Designing a minibinder against a Rhodobacterales polyketide cyclase family protein

A surface crowded with aspartates and glutamates, with nonpolar side chains among them, poses a chemical problem: a partner must cover the greasy groups without stripping water from charges it cannot compensate. The site studied here was such a surface, on a Rhodobacterales protein of the polyketide cyclase / dehydrase and lipid transport family.

Target sequence, possibly a single domain: MASRILTSEWRVPGTVEEVVDVLGDAEALTDWWGDVYLSVEILKDGDEKGVGRVVAFHSRGKLPHTLRWQGEVISVQDDGWTIRASGDLEGQGVWTFAQEGDVAVARYVWTVDVERPWMRIMAPLLWPVFIANHKWAMARGEEGLRRELVRRRSG

Starting minibinder, 64 residues long: NVESMSPEAQQARLEELRRRYRLFGEPSLSPEERAELQALDPIAIRRAIFRRLAGPDGRRALQQ

This is the structural model for those sequences.
Amino acid sequence: MASRILTSEWRVPGTVEEVVDVLGDAEALTDWWGDVYLSVEILKDGDEKGVGRVVAFHSRGKLPHTLRWQGEVISVQDDGWTIRASGDLEGQGVWTFAQEGDVAVARYVWTVDVERPWMRIMAPLLWPVFIANHKWAMARGEEGLRRELVRRRSG
Amino acid sequence: NVESMSPEAQQARLEELRRRYRLFGEPSLSPEERAELQALDPIAIRRAIFRRLAGPDGRRALQQ
């Protein structure tokens, strides 16, 4: 059974609270993660725990085309949250956070939907490209987050 | 008992334990203080998540 799961781990100097404050600030994504996020719009507010919040994204990878998709918070855990992606990206993303000394650890598990039969055949051929693009986007995010945390601390 | 502390006291204690760890490393914390840190971190994480995801965007906008 071939895995359709991509895992990334960010390690940044700081606290999980600081990281969550930045990541949860959807409209700021274009400021610090602007290599990837071209525009962000909150379409629907979530409930008292944040479930049901919908954000529309216009994003890019290394290739010249762009993607339009939505992320919905479908559950909130004690140490993270789960989003459902739909549109040009289809899948589920799980953020989890842990504090390890002076380092905040953020893990992202992206599960790609391959529901169409022809996608199951073609996905192994294109998978290295998807992996490379995802890793690039996440690397930009980790570096951008480090800079944003420094900027927020210095005022 | 960590749960009996106010949120402000919990945050202040967490920041103090993290500061000592950052400056002097893990040996600067007693076994009891290490256990306290492990108990406070999940509470702070949950609070930050709720503050961001359920902050003014949803609840306050819907209140009449």

All structures and binding outcomes described here were predicted by computer, not measured. Each mutant of the binder was compared with its parent sequence, the best design up to that point.

1. Changing R to F at position 18 and R to M at position 51 gave a mutant expected to be a far weaker binder. R18, on the binder's first helix, had formed a salt bridge with target E17 and a hydrogen bond to target Q99, while R51, on the second helix, had paired with target D21. The mutant could not be placed reliably, plausibly because neither nonpolar replacement could pair with a carboxylate. It was discarded.

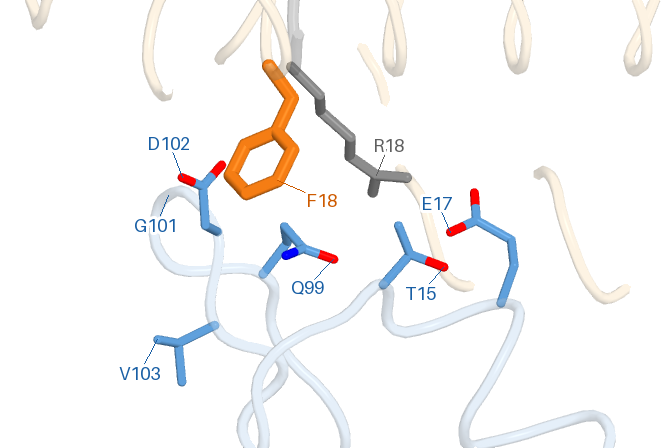
R to F at position 18, overlaid on the parent pose near target E17 and Q99, with the old side chain gray, the new one orange and target residues blue. Here and below, any dashes link polar atoms that lie close in one sampled model; the discussion ignores those that don't recur across predictions.

2. A far weaker binder was expected from I to Y at position 45, I to S at position 49, A to W at position 54 and D to H at position 57. On the second helix, I45 had rested against target V16 and D79, and I49 against target V20, D79, G80 and W81. Loop residue A54 had touched target E48, and third-helix D57 lay near target D45. No dependable complex emerged, perhaps because the isoleucines' nonpolar packing was disrupted, and the parent sequence stood.

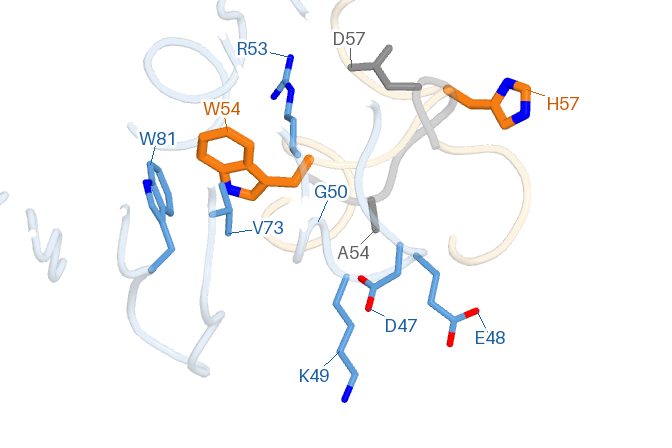
A to W at position 54 and D to H at position 57, with target D47, E48, K49 and W81.

3. With A to I at position 44 and A to L at position 48, predicted binding was about the same. Both second-helix alanines had touched target E17, and A48 also met target V20. I44 made no stable contact and L48 kept only E17, while contacts shifted elsewhere, including a new salt bridge from binder R22 to target D102. The extra bulk was not kept.

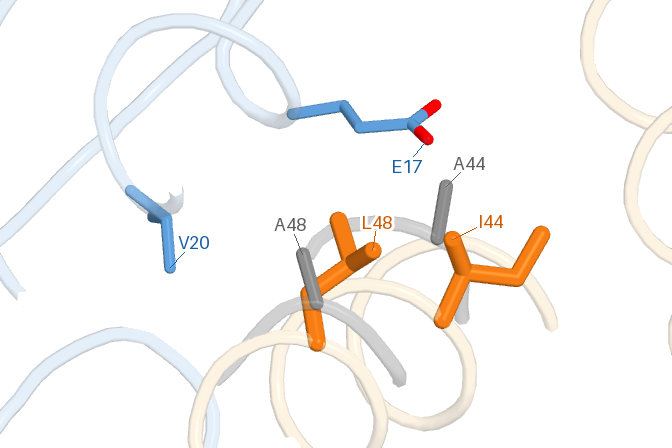
A to I at position 44 and A to L at position 48, beside target E17 and V20.

4. The mutant carrying R to E at position 18 and R to H at position 22 was expected to be a much weaker binder, and was dropped. These first-helix arginines had met target E17 and D102, respectively. A glutamate facing E17 would probably turn attraction into repulsion, although the model was too uncertain to show this.

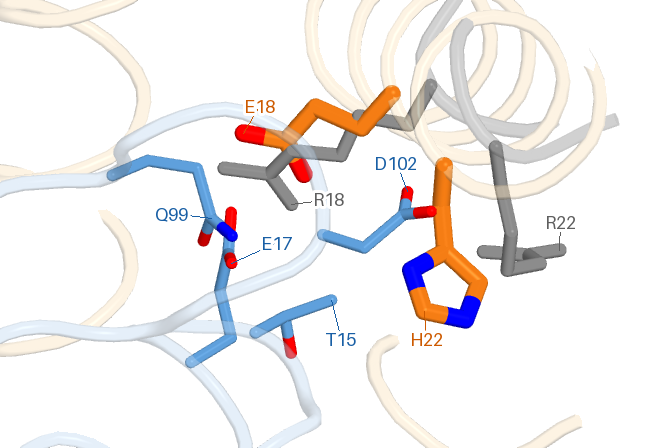
R to E at position 18 and R to H at position 22, overlaid on the parent pose near target E17 and D102.

5. Together, R to S at position 18, R to A at position 46, A to D at position 48 and I to V at position 49 were expected to make a far weaker binder. They removed the salt-bridge partners of target E17 and D78, put an acid where A48 had met E17, and shortened the side chain against target W81. Without a trustworthy pose or single mutants, these causes could not be separated. None was retained.

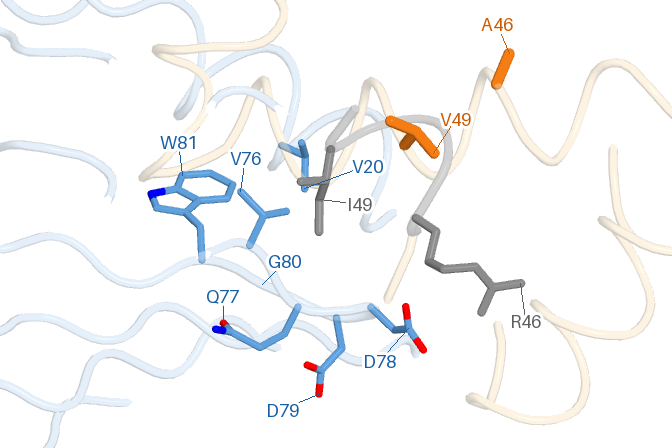
I to V at position 49 and R to A at position 46, overlaid on the parent pose near target V20, D78 and W81.

6. F to L at position 50 was expected to give a stronger binder. The second-helix phenylalanine had only grazed target K49, whereas leucine settled against it, and binder G55 gained a backbone-to-backbone hydrogen bond with target D47. The smaller side chain may have fitted better along the lysine's hydrocarbon stem, letting the neighboring loops meet. This mutant became the parent sequence.

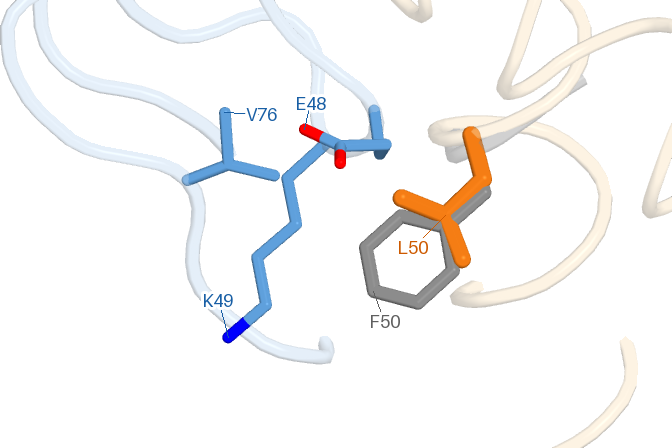
F to L at position 50, with target E48, K49 and V76.

7. I to L at position 45 produced what was expected to be a weaker binder. Leucine kept target V16 and added D79, but binder R18 lost its salt bridge to target E17, A48 left that same glutamate, and Y21 left target G101. Moving the side chain's branch point may have shifted the helices in this background. The parent sequence was unchanged.

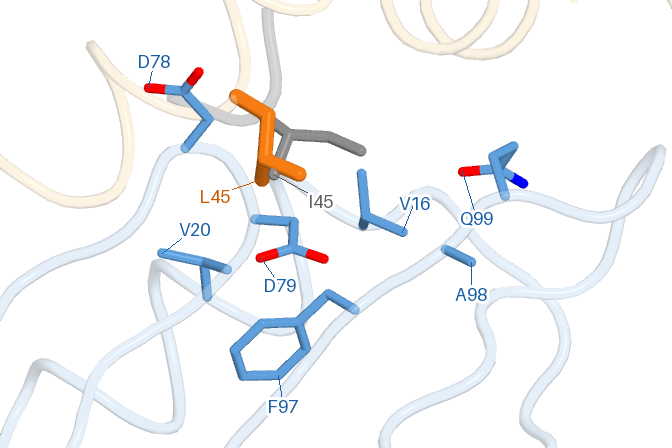
I to L at position 45, with target V16, D79 and F97.

8. Combining Y to H at position 21, D to T at position 41, I to L at position 45 and A to G at position 54 yielded a predicted stronger binder. First-helix H21 stayed against target G101 and added a hydrogen bond to D102. Second-helix T41 leaned on target Q99, which the aspartate had only brushed, and L45 reached target F97 as well as V16 and D79. G54, like the alanine, hardly engaged the target. Since leucine alone had fared worse, its value probably depended on its companions, perhaps on removing the acid one turn away. All four mutations were carried forward.

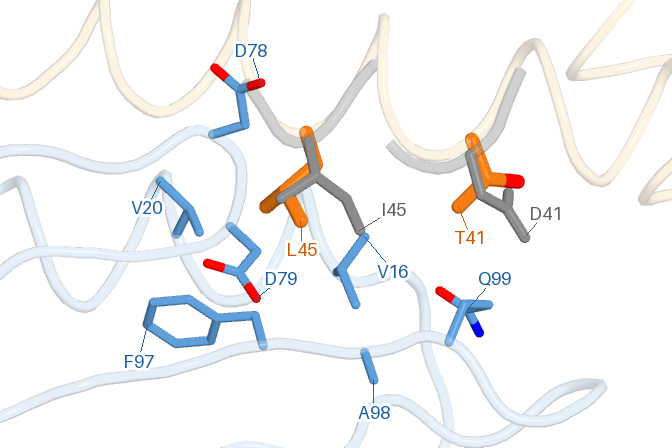
I to L at position 45 and D to T at position 41, with target V16, D79, F97 and Q99.

9. After E to A at position 8 and P to A at position 42, the mutant was expected to be a stronger binder, and it became the parent sequence. The contacts did not explain this: neither position held the target before or after, H21 lost its hydrogen bond to target D102, and L50 eased away from target K49. Alanine favors helices, so it may have steadied the first or second helix.

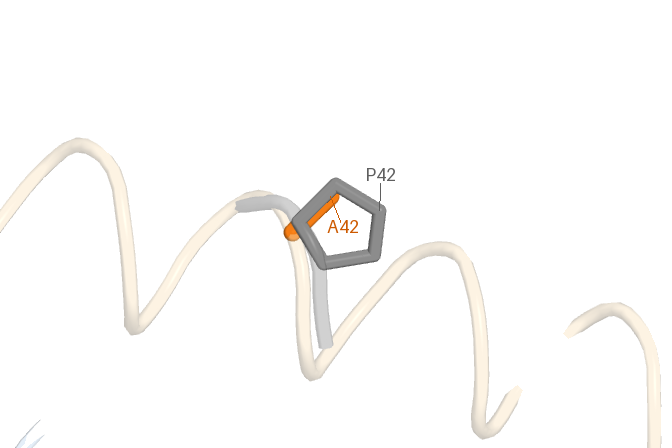
P to A at position 42, with no target residue close enough to draw.

10. A weaker binder was predicted for R to Q at position 22, A to L at position 44, L to R at position 50 and G to Q at position 54. Q54 hydrogen-bonded to the target backbone at G46 and E48, R50 lay against target K49, and binder L53 gained contacts. However, positions 22 and 44 loosened from target D102 and E17, and binder G55 lost its bond to target D47. The gains apparently did not repay the losses, and the mutant was set aside.

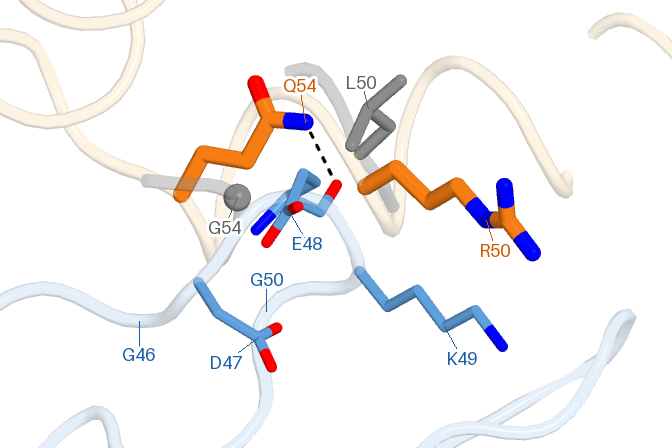
G to Q at position 54 and L to R at position 50, with target G46, D47, E48 and K49.

11. Introducing A to V at position 44, L to F at position 45, R to K at position 52 and L to K at position 53 was expected to leave a far weaker binder. A44 had touched target E17, and L45 target V16, D79 and F97. R52 had gripped target D21 by both side chain and backbone, while L53 covered target R53 and W81. No credible pose remained. Crowding, loss of arginine's branched hydrogen-bonding group or a charge against tryptophan could each have contributed. The parent sequence stayed.

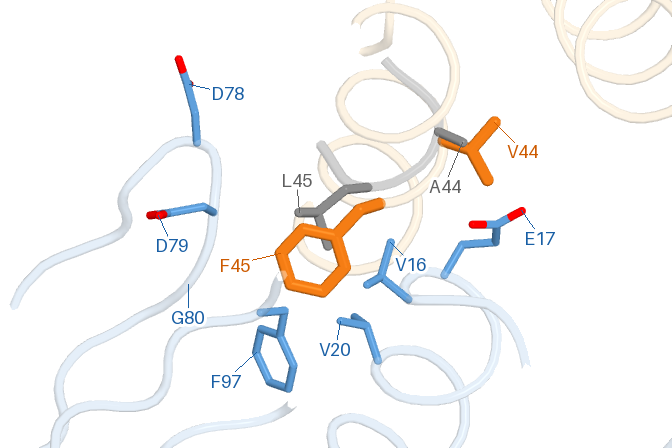
L to F at position 45 and A to V at position 44, overlaid on the parent pose near target V16, E17 and F97.

12. H to Y at position 21 with L to E at position 23 left expected binding about level, and neither was adopted. Either ring at position 21 lay against target G101, while first-helix position 23 made no lasting contact as leucine or glutamate.

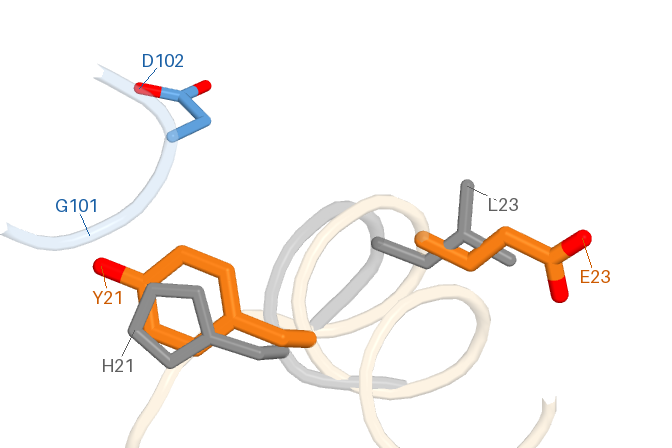
H to Y at position 21 and L to E at position 23, with target G101 and D102.

13. For G to K at position 58, on the third helix, neither a stronger nor a weaker binder was expected. Glycine had skimmed target E48, and lysine found no partner. Elsewhere, binder L50 regained target K49 and binder D57 hydrogen-bonded to target D45, but D57 also approached the like-charged target E27, and A44 left target E17. These shifts may have cancelled out. Glycine stayed.

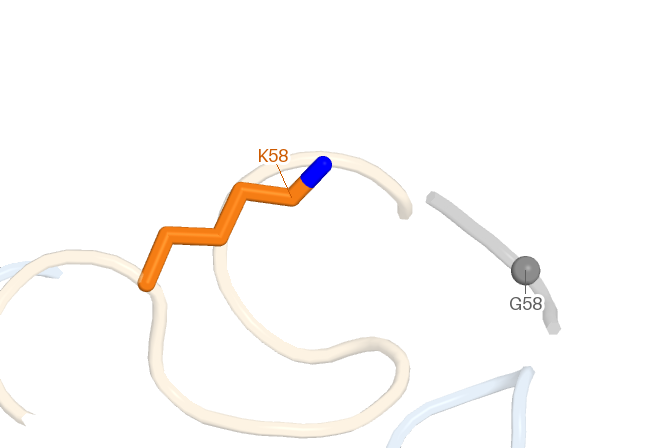
G to K at position 58, with the parent binder overlaid on the new pose and no target residue within drawing range.

14. Alone, L to E at position 23 made little difference to predicted binding. Neither residue engaged the target steadily, which probably explained why an acid was tolerated here. Leucine was retained.

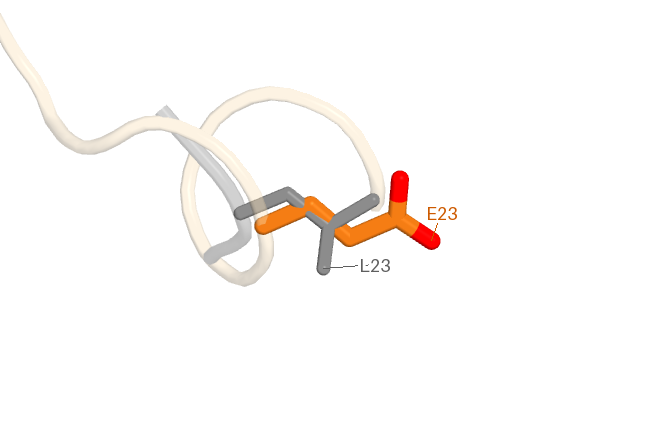
L to E at position 23, with no target residue near enough to show.

15. An about equally strong binder was expected from H to Y at position 21 and E to L at position 26. Tyrosine touched target D102 as well as G101, while loop position 26 stayed out of the interface. Neither mutation was kept.

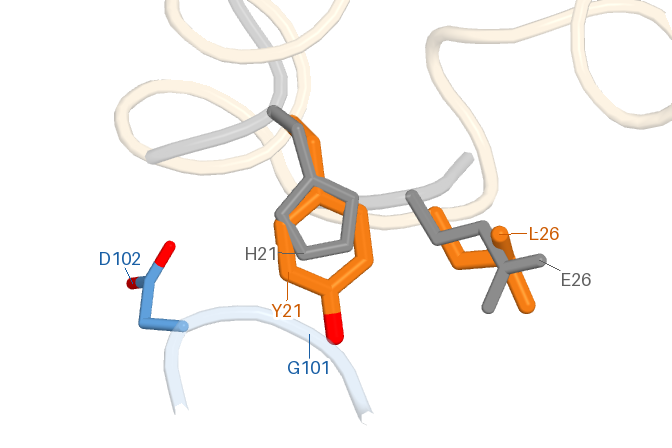
H to Y at position 21 and E to L at position 26, with target G101 and D102.

16. The mutant with L to A at position 45 and G to A at position 54 was expected to be a weaker binder, and was rejected. A45 still touched target V16 but no longer reached D79 or F97. Binder A44 also lost target E17, although L50 regained target K49. Position 54 remained marginal, so the shorter side chain at 45 seemed the likelier cause, though it was not tested alone.

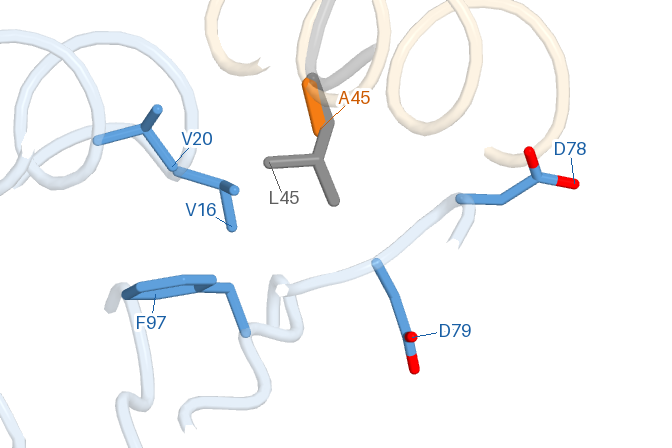
L to A at position 45, with target V16, D79 and F97.

17. Pairing H to Y at position 21 with D to E at position 57 scarcely changed expected binding. Tyrosine again spanned target G101 and D102, and neither acid at position 57 held a stable contact. The parent sequence remained in place.

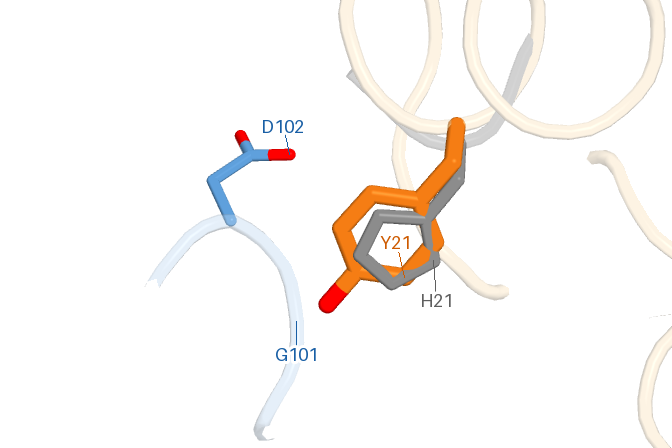
H to Y at position 21, beside target G101 and D102.

18. With Q to K at position 11 and Q to A at position 38, the mutant was expected to bind much like the parent sequence. These positions, on the first and second helices, had no persistent target contact before or after, and neither mutation was taken up.

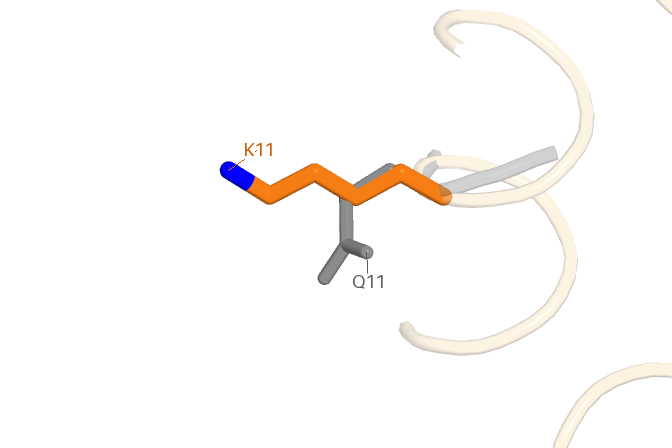
Q to K at position 11, with no target residue close enough to appear.

The best design overall was mutant 9, which included the mutations of mutants 6 and 8. It was expected to be a far stronger binder than the starting design, and its interface was modelled with confidence.

Final sequence: NVESMSPAAQQARLEELRRRHRLFGEPSLSPEERAELQALTAIALRRAILRRLGGPDGRRALQQ

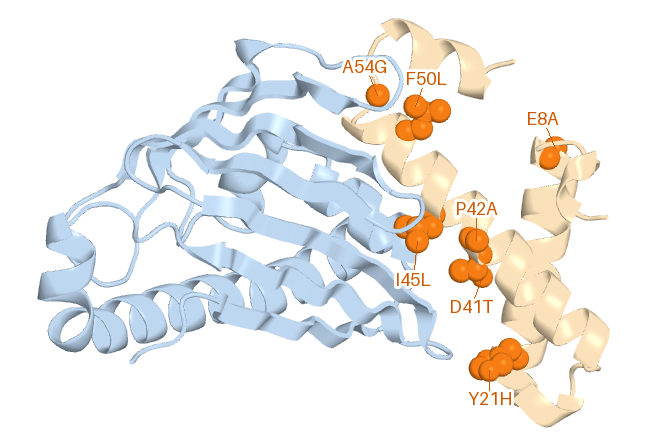
The whole final complex, with the target pale blue, the binder pale orange and side chains that differ from the start as orange spheres.

The predictions favored a binder helix with an aliphatic core: L45 against target V16 and F97, I49 against target V20 and W81, and L53 against W81. Alanine sufficed at positions 44 and 48. Arginines met the surrounding acids, with binder R18 pairing with target E17, R51 and R52 with target D21, and R22 and R46 resting on target D102 and D78. At the edges, leucine was preferred to phenylalanine at position 50, the G55 backbone bonded to target D47, and histidine or tyrosine served at position 21. L45 was favored only in a set that included T41, and A8 and A42 were favored as a pair.

The predictions argued against removing the arginines, placing acids opposite target E17, and shrinking, enlarging or charging the aliphatic core, although each of these warnings came from combined mutations.